# Fitting a minibinder to an antitermination protein

This site poses a problem of mixed chemistry: isoleucine, leucine and methionine lie close to acids and bases, so a binder must cover a greasy surface while negotiating the charges around it. The target is an antitermination protein from Enterobacteriaceae, and the binder is a helical protein of 78 residues. All structures and binding outcomes here are computer predictions, not measurements.

Target sequence: MLLGYFKIENKKQMDSNVDICDILDDWGAWVVAGNSSIDWQEIADKYKNVVPHGKKSRRQCSNDEGRIIDISILMLERYKQQEYELIVAHFVIGLSLRAIAKQQGCSDGTIRKRLQKALGFLTGYIAITS

Starting binder: SKAEEGLKLVERAFKAKSKEEKVKLGKEIREILIELRHLLGSYAEELIEEEDFEKMSDKEFRKWLRLVREVLKLAKSQ

A model of the two together, with the target as the first chain:
Amino acid sequence: MLLGYFKIENKKQMDSNVDICDILDDWGAWVVAGNSSIDWQEIADKYKNVVPHGKKSRRQCSNDEGRIIDISILMLERYKQQEYELIVAHFVIGLSLRAIAKQQGCSDGTIRKRLQKALGFLTGYIAITS
Amino acid sequence: SKAEEGLKLVERAFKAKSKEEKVKLGKEIREILIELRHLLGSYAEELIEEEDFEKMSDKEFRKWLRLVREVLKLAKSQ
């Protein structure tokens, strides 16, 4: 049941101390491992000349968690292309926000604001769909 | 199952070459989402509300299909 899935851990944890960035770090590792339906090659090509400063992939999310998060990410892609690209560049490819800002020719503040909007969309969408 | 039936239609829709076929398959897939709406909850509502396949670009249609595929896979695994 989709509602039960969203209620298992993440909704209560989003209402308390769960950091969406930690969730997305685990999801990013799961994507890099080849488990996701996300096609991130076009974004990787865009940043091919930027060296990732290590992936934070100590732990992958489960397949069930990854598929749920993928749906939210695909919703972000459909409506917020720049925010989607930022999420993939940072959490999947492993680029720092500063490196992304430099590649895009914009300020660190602009990238941080865009990140907060993307995180708000993902958090709010998960809360609505649960 | 309805979820498996939907996934087969999605695969056909990815391979469709004409706009007319894409619109026909999109409408058939939406009917499956409507039948599954009580299982899918609010995920289905946004995807069912996509009602103007004739105005959709190919890029928008492929994005809709990817979403529908993942939602149906999740419904199937329940």
């Amino acid at each position: 049941m989709l509602l039960g899935y969203f209620k298992i851990e993440n909704k209560k944890q989003m209402d308390s101390n769960v950091d969406i960035c930690d969730i997305l770090d685990d999801w990013g590792a799961w994507v890099v491992a080849g488990n996701s339906s996300i096609d991130w090659q076009e974004i990787a090509d865009k940043y091919k000349n930027v060296v990732p400063h290590g992936k934070k992939s100590r732990r992958q999310c489960s397949n069930d968690e990854g598929r749920i998060i993928d749906i939210s990410i695909l919703m972000l892609e459909r409506y917020k292309q720049q925010e989607y690209e930022l999420i993939v560049a940072h959490f999947v490819i492993g680029l720092s926000l500063r490196a992304i800002a430099k590649q895009q020719g914009c300020s660190d503040g602009t990238i941080r604001k865009r990140l907060q909007k993307a995180l708000g969309f993902l958090t709010g969408y998960i809360a609505i769909t649960s | 199952s309805k979820a498996e039936e939907g996934l087969k239609l999605v695969e056909r829709a990815f391979k469709a070459k004409s706009k007319e076929e894409k619109v026909k398959l999109g409408k058939e897939i939406r009917e499956i989402l409507i039948e599954l709406r009580h299982l899918l909850g609010s995920y289905a509502e946004e995807l069912i509300e996509e009602e103007d396949f004739e105005k959709m670009s190919d890029k928008e249609f492929r994005k809709w299909l990817r979403l529908v595929r993942e939602v149906l896979k999740l419904a199937k695994s329940q």

Each mutant is made from the running best, initially the starting binder, and compared with it.

## The nonpolar patch

The binder's Leu74, in helix 4, rests against target Ile71. Does valine in place of Leu74 leave the target bound more firmly? No, less firmly, by prediction. No reliable binding arrangement emerges; valine may be too short to cover the isoleucine.

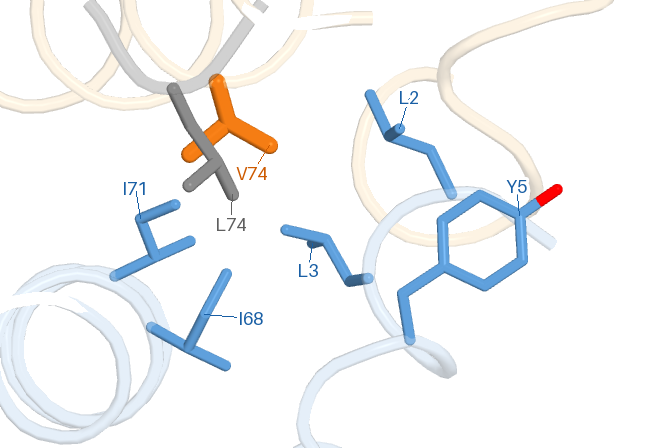
Valine in place of binder Leu74 near target Ile68 and Ile71, with the old side chain gray, the new one orange and target residues blue. Throughout, dashed lines are the polar contacts of just the one model drawn; only those that persist from model to model count as bonds in the text.

Would methionine in place of Leu74, the same neighbor of target Ile71, be a step backward? Yes, predicted binding worsens, and the binder's placement becomes uncertain. Methionine is nonpolar and long enough, so leucine's branched shape probably matters too.

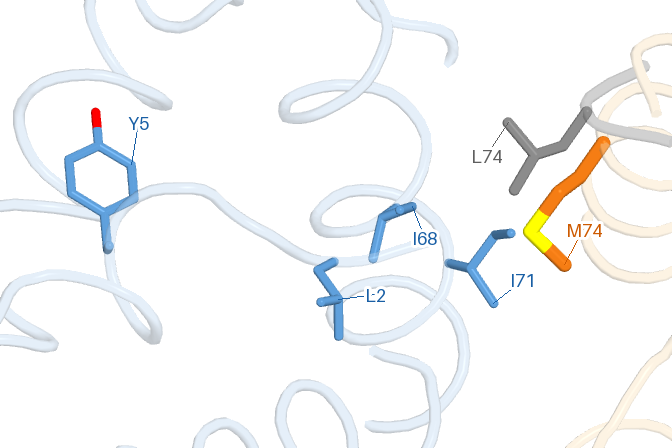
Methionine in place of binder Leu74, near target Ile68 and Ile71.

In helix 3, the binder's Leu47 leans on target Met75. If I introduce lysine in place of Leu47, does binding go down? Yes, it is predicted to drop sharply, with no dependable fit. A positive charge likely sits badly between the target's Met75 and Arg78.

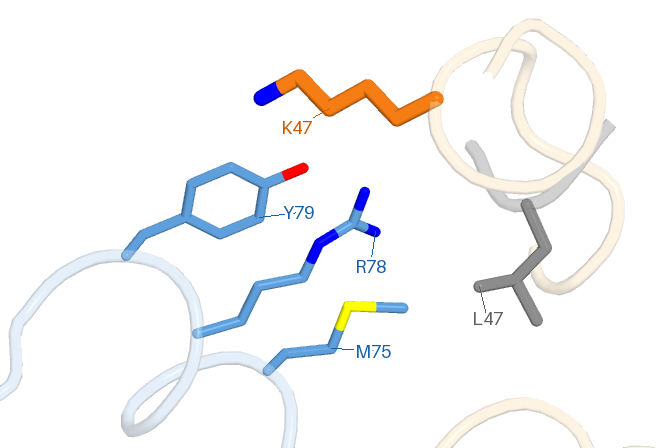
Lysine in place of binder Leu47, overlaid on the earlier pose near target Met75, Arg78 and Tyr79.

True or false: with glutamate in place of Leu74, which covers target Ile71, the binder no longer binds as well? True, predicted binding is far weaker, and no convincing complex forms. Pressing a charge against isoleucine presumably costs more than merely mismatching its shape.

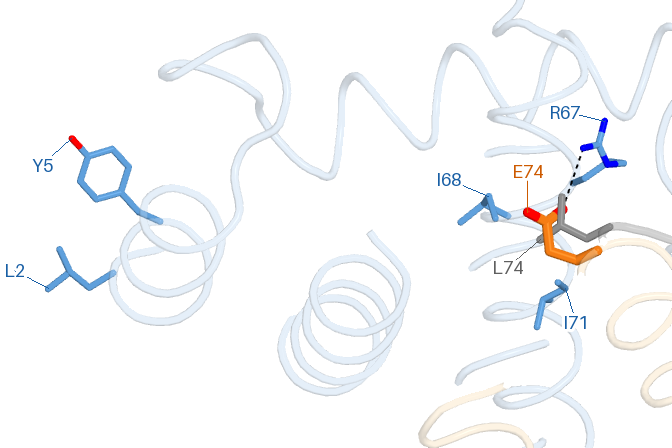
Glutamate in place of binder Leu74, near target Arg67, Ile68 and Ile71.

## The charged border and its neighbors

The binder's Arg66, in helix 4, forms a salt bridge with target Glu77. Does glutamine in place of Arg66 give a firmer hold? No, the predicted hold is much looser, and the docking is uncertain. Glutamine can hydrogen bond, but lacks the charge and reach that this spot seems to need.

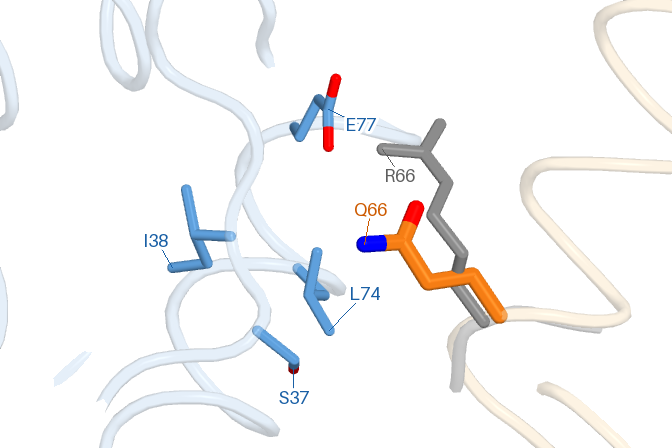
Glutamine in place of binder Arg66, near target Leu74 and Glu77.

Glu50, in a binder loop, pairs with target Arg78. Would leucine in place of Glu50 be a setback? Yes, computed binding worsens, leaving no trustworthy arrangement. Leucine cannot balance the arginine's charge, which probably explains the loss.

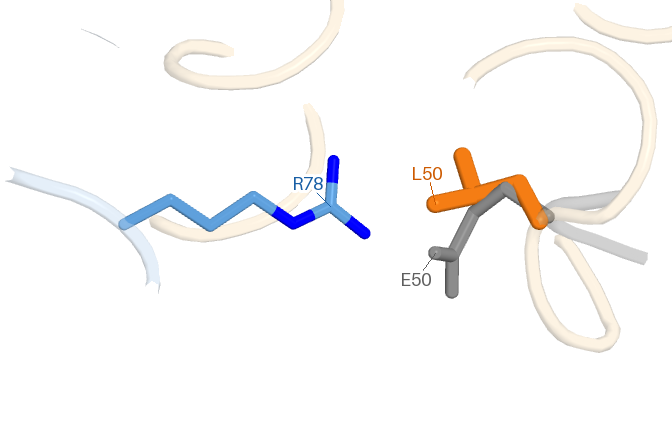
Leucine in place of binder Glu50, near target Arg78.

The binder's Glu46, in helix 3, only grazes target Met75, Tyr79 and Tyr125. With aspartate in place of Glu46, does binding fall? No, it is predicted to rise, and this mutant becomes the running best. Asp46 settles against Met75, and the binder's terminal Gln78 meets target Leu2. The shorter side chain may fit more snugly while keeping its charge.

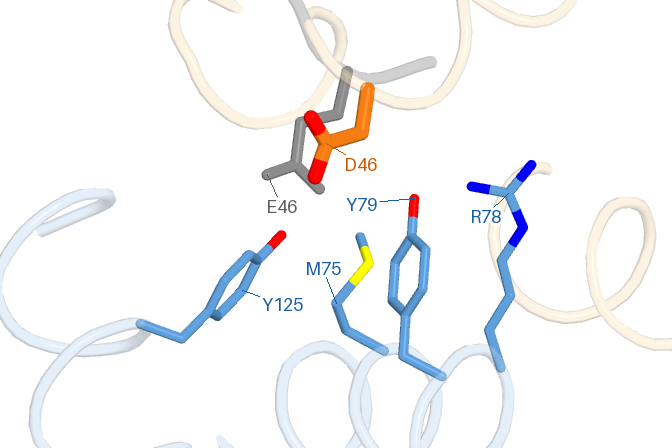
Aspartate in place of binder Glu46, near target Met75, Arg78, Tyr79 and Tyr125.

The binder's Val71, in helix 4, touches target Ile71. True or false: methionine in place of Val71 weakens binding? True, and by a wide predicted margin. Methionine still touches Ile71, but the binder shifts: its Tyr43 finds new partners while its Leu67 and Glu70 lose contact with target Arg78 and Leu74, respectively. The longer side chain probably crowds the interface.

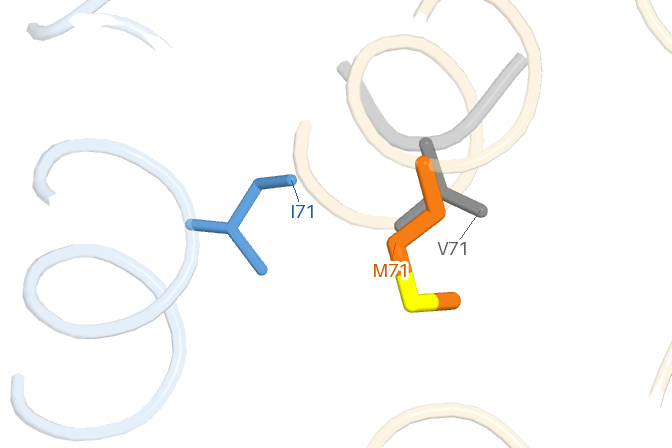
Methionine in place of binder Val71, beside target Ile71.

The binder's Arg66 now lies along target Leu74 as well as pairing with Glu77. Is the target held more firmly with proline in place of Arg66? No, far less firmly in the prediction, which settles on no clear fit. Proline forfeits the salt bridge and may also distort helix 4.

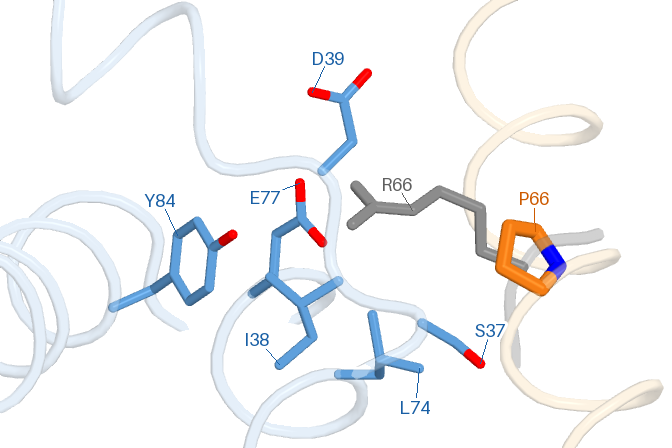
Proline in place of binder Arg66, near target Leu74, Glu77 and Tyr84.

Lys63, in the binder's helix 4, lies against target Glu77 and hydrogen bonds to Gln81. Would histidine in place of Lys63 be a step backward? Yes, modelled binding worsens. Histidine touches target Leu74, Glu77 and Arg78, hydrogen bonding to Glu77 and the Leu74 backbone, but misses Gln81. Those gains apparently cannot replace lysine's length and positive charge.

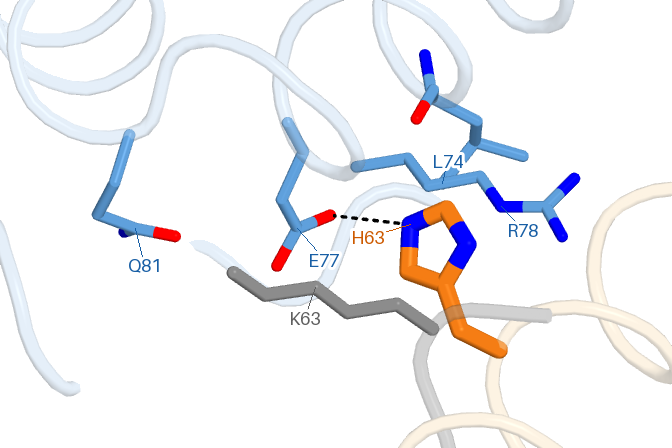
Histidine in place of binder Lys63, near target Leu74, Glu77, Arg78 and Gln81.

## Around the rim

The binder's Ser42, in helix 3, touches target Thr129, while its Arg66 engages target Leu74 and Glu77. If I introduce threonine in place of Ser42 and phenylalanine in place of Arg66, does binding go down? Yes, steeply by prediction, with no credible complex. Losing the salt bridge is a plausible cause, but the two swaps cannot be judged separately.

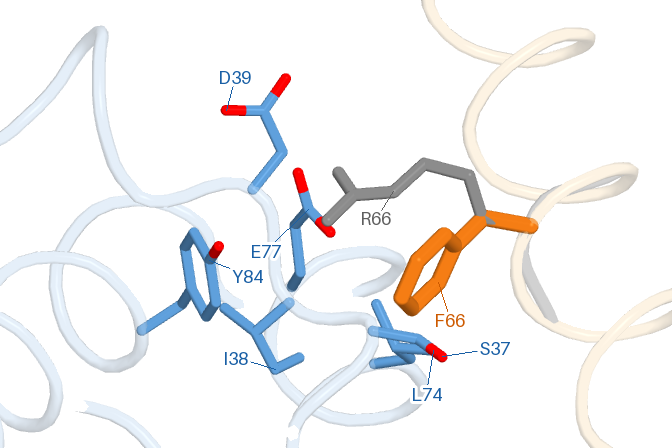
Phenylalanine in place of binder Arg66, overlaid on the earlier pose near target Leu74, Glu77 and Tyr84.

In the running best, Leu47 merely brushes target Arg78. True or false: phenylalanine in place of Leu47 makes a poorer binder? False; it is predicted to bind about as well, and is not kept. The ring makes no lasting target contact, and binder Glu51 takes over from Glu50 in pairing with Arg78. This position seems to tolerate nonpolar bulk better than the positive charge tried earlier.

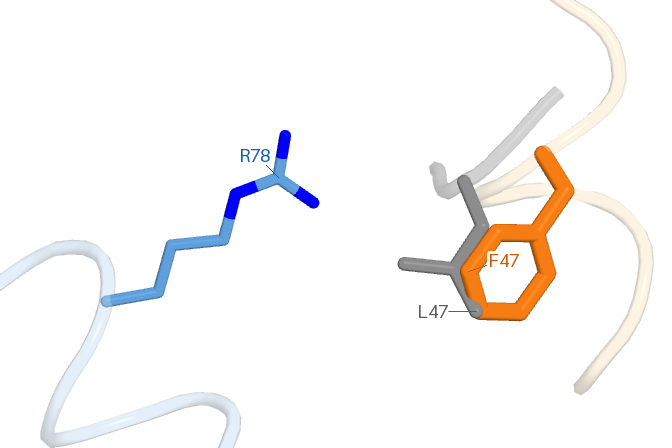
Phenylalanine in place of binder Leu47, near target Arg78.

Arg69, in the binder's helix 4, makes only glancing contact with target Ser37. Does glutamate in place of Arg69 tighten the hold? No, predicted binding is much weaker, and the placement is unreliable. So faint a contact does not explain this, though the reversed charge might repel target acids such as Asp39.

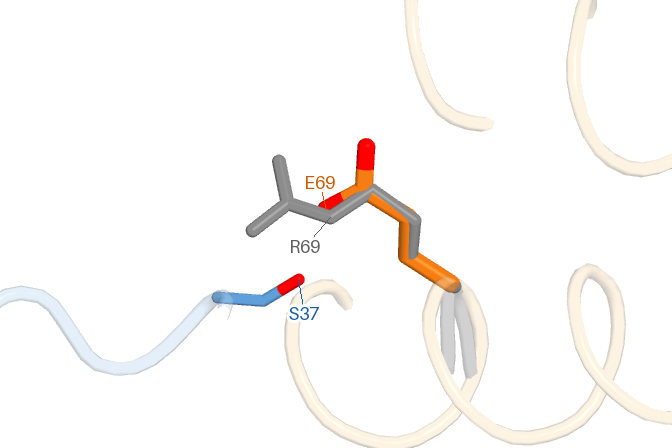
Glutamate in place of binder Arg69, overlaid on the earlier pose near target Ser37.

Would alanine in place of Arg66, the partner of target Leu74 and Glu77, set the binder back? Yes, computed binding worsens greatly, and no definite arrangement appears. Alanine suits helices, so the missing arginine side chain is the likely cause.

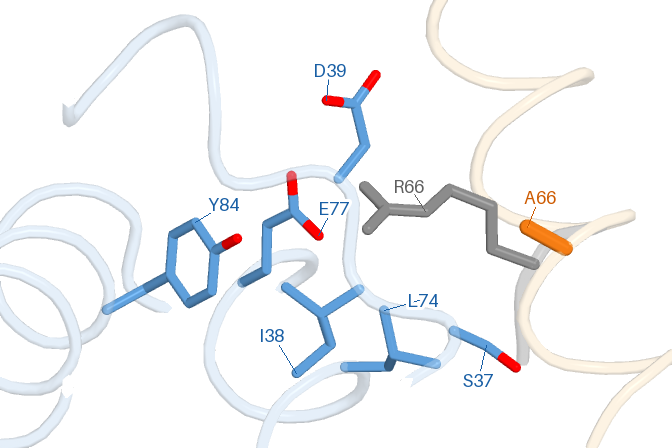
Alanine in place of binder Arg66, near target Leu74, Glu77 and Tyr84.

The binder's Asp46 sits against target Met75. With asparagine in place of Asp46, does binding go down? Yes, the predicted drop is large. Asparagine keeps the Met75 contact and adds a hydrogen bond to target Tyr125, while binder Tyr43 and Leu67 lose touch with target Leu2 and Arg78, respectively. The two side chains are similar in size, which suggests that negative charge matters here, perhaps because target Arg78 is close.

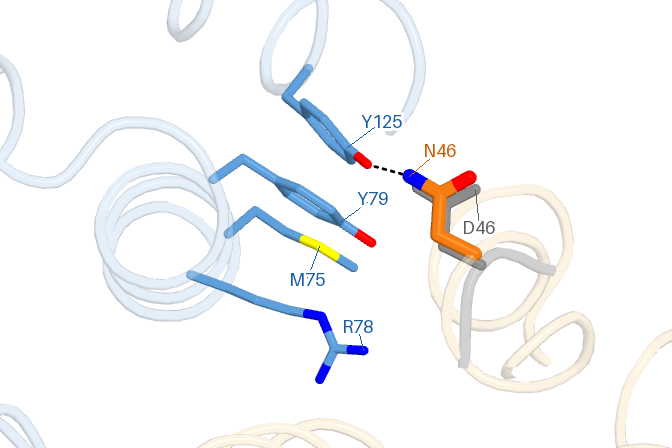
Asparagine in place of binder Asp46, near target Met75, Arg78, Tyr79 and Tyr125.

## Behind the interface and along helix 4

Neither Gly26, in the binder's helix 2, nor Val68, in helix 4, has steady contact with the target. True or false: alanine in place of both Gly26 and Val68 weakens binding? False; predicted binding improves, and both swaps enter the running best. Neither alanine engages the target, but binder Tyr43 now reaches target Ile68, Asp46 reaches Tyr79 and Lys63 reaches Arg78, while Leu67 loses some packing. Alanine favors helices, so the pair may steady or reseat the fold, though neither swap can be credited alone.

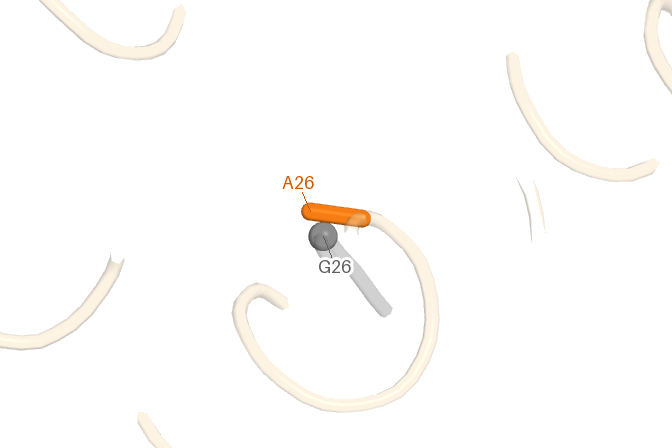
Alanine in place of binder Gly26, with no target residue close enough to draw.

The binder's Glu70, in helix 4, hydrogen bonds to target Ser37, touches target Leu74 and lies near target Asp70. Does alanine in place of Glu70 leave the target bound more firmly? Yes, more firmly by prediction, and the swap is carried forward. Alanine makes only light contacts, but binder Arg69 now bonds to the target's Ser37 backbone and Leu67 regains target Leu74. Relieving the repulsion between two acids probably outweighs the lost hydrogen bond.

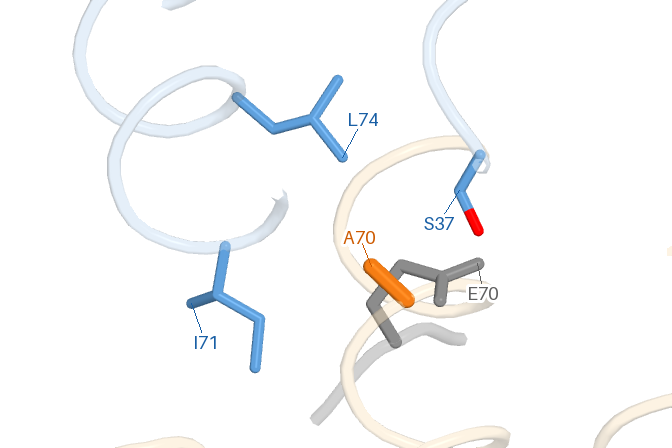
Alanine in place of binder Glu70, near target Ser37, Ile71 and Leu74.

Lys73, further along the binder's helix 4, skims target Ser37 and Arg67. Would threonine in place of Lys73 be a step backward? No, it is a predicted step forward and joins the running best. Threonine hardly touches Arg67, but binder Arg66 gains hydrogen bonds to target Tyr84 and the Asp39 backbone, and Glu50 replaces Glu51 opposite target Arg78. Removing a positive charge near Arg67 may let the helix sit better.

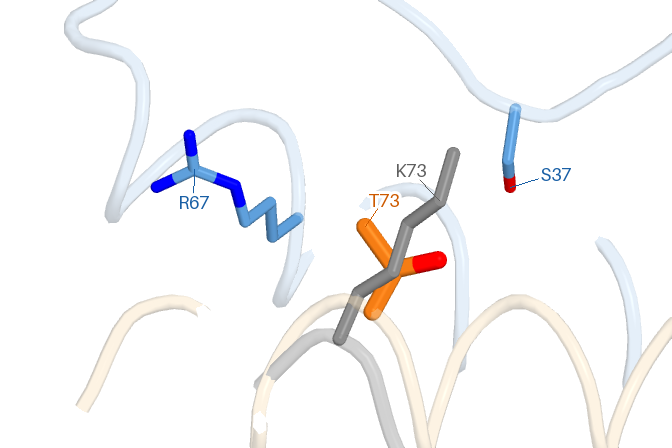
Threonine in place of binder Lys73, near target Ser37 and Arg67.

The binder's Arg66 now links the target's Asp39 backbone, Leu74, Glu77 and Tyr84. If I introduce valine in place of Arg66, does binding go down? Yes, it is predicted to fall a long way. Valine retains only the Leu74 contact, and a new salt bridge from binder Arg62 to target Asp39 does not compensate. Nonpolar contact alone appears insufficient here.

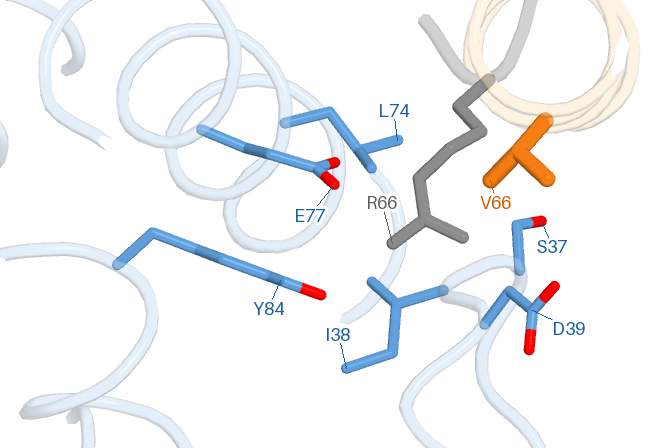
Valine in place of binder Arg66, near target Asp39, Leu74, Glu77 and Tyr84.

## What this target wants

The best design overall carries Ala26, Asp46, Ala68, Ala70 and Thr73. It is predicted to bind far better than the starting binder, with a confidently modelled interface.

Final binder: SKAEEGLKLVERAFKAKSKEEKVKLAKEIREILIELRHLLGSYAEDLIEEEDFEKMSDKEFRKWLRLARAVLTLAKSQ

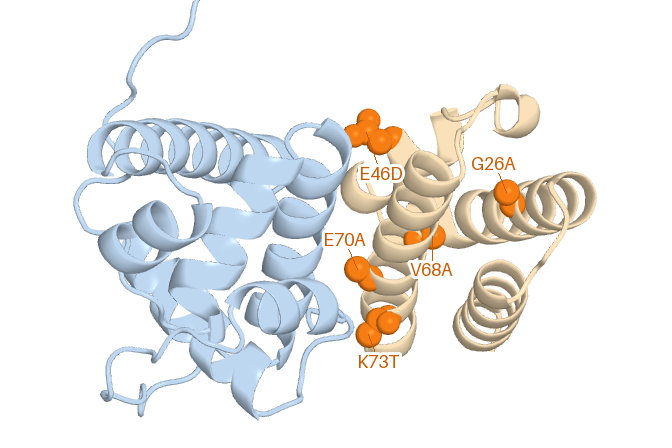
The final complex, with the target pale blue, the binder pale orange and side chains that differ from the start as orange spheres.

The predictions favor a closely fitted nonpolar center, with binder Tyr43, Leu67, Val71 and Leu74 gathered around target Ile71. Leucine beats every alternative tried at binder position 74, and compact valine beats methionine at 71.

Around that center, they favor complementary charges. Binder Arg66, which pairs with target Glu77, suffers in every mutant that replaces it. Lys63 reaches target Glu77 and Gln81, Arg69 meets Ser37, and Glu50 answers Arg78. Binder position 46 does best with a short acid beside target Met75. Small, neutral side chains suit binder positions 70 and 73, and alanines at 26 and 68 help as a pair.

The things to avoid, by these predictions, are charge or extra length in the nonpolar center, lysine at binder position 47, loss of the border's salt bridges, and like charges facing the target's Asp70 or Arg67.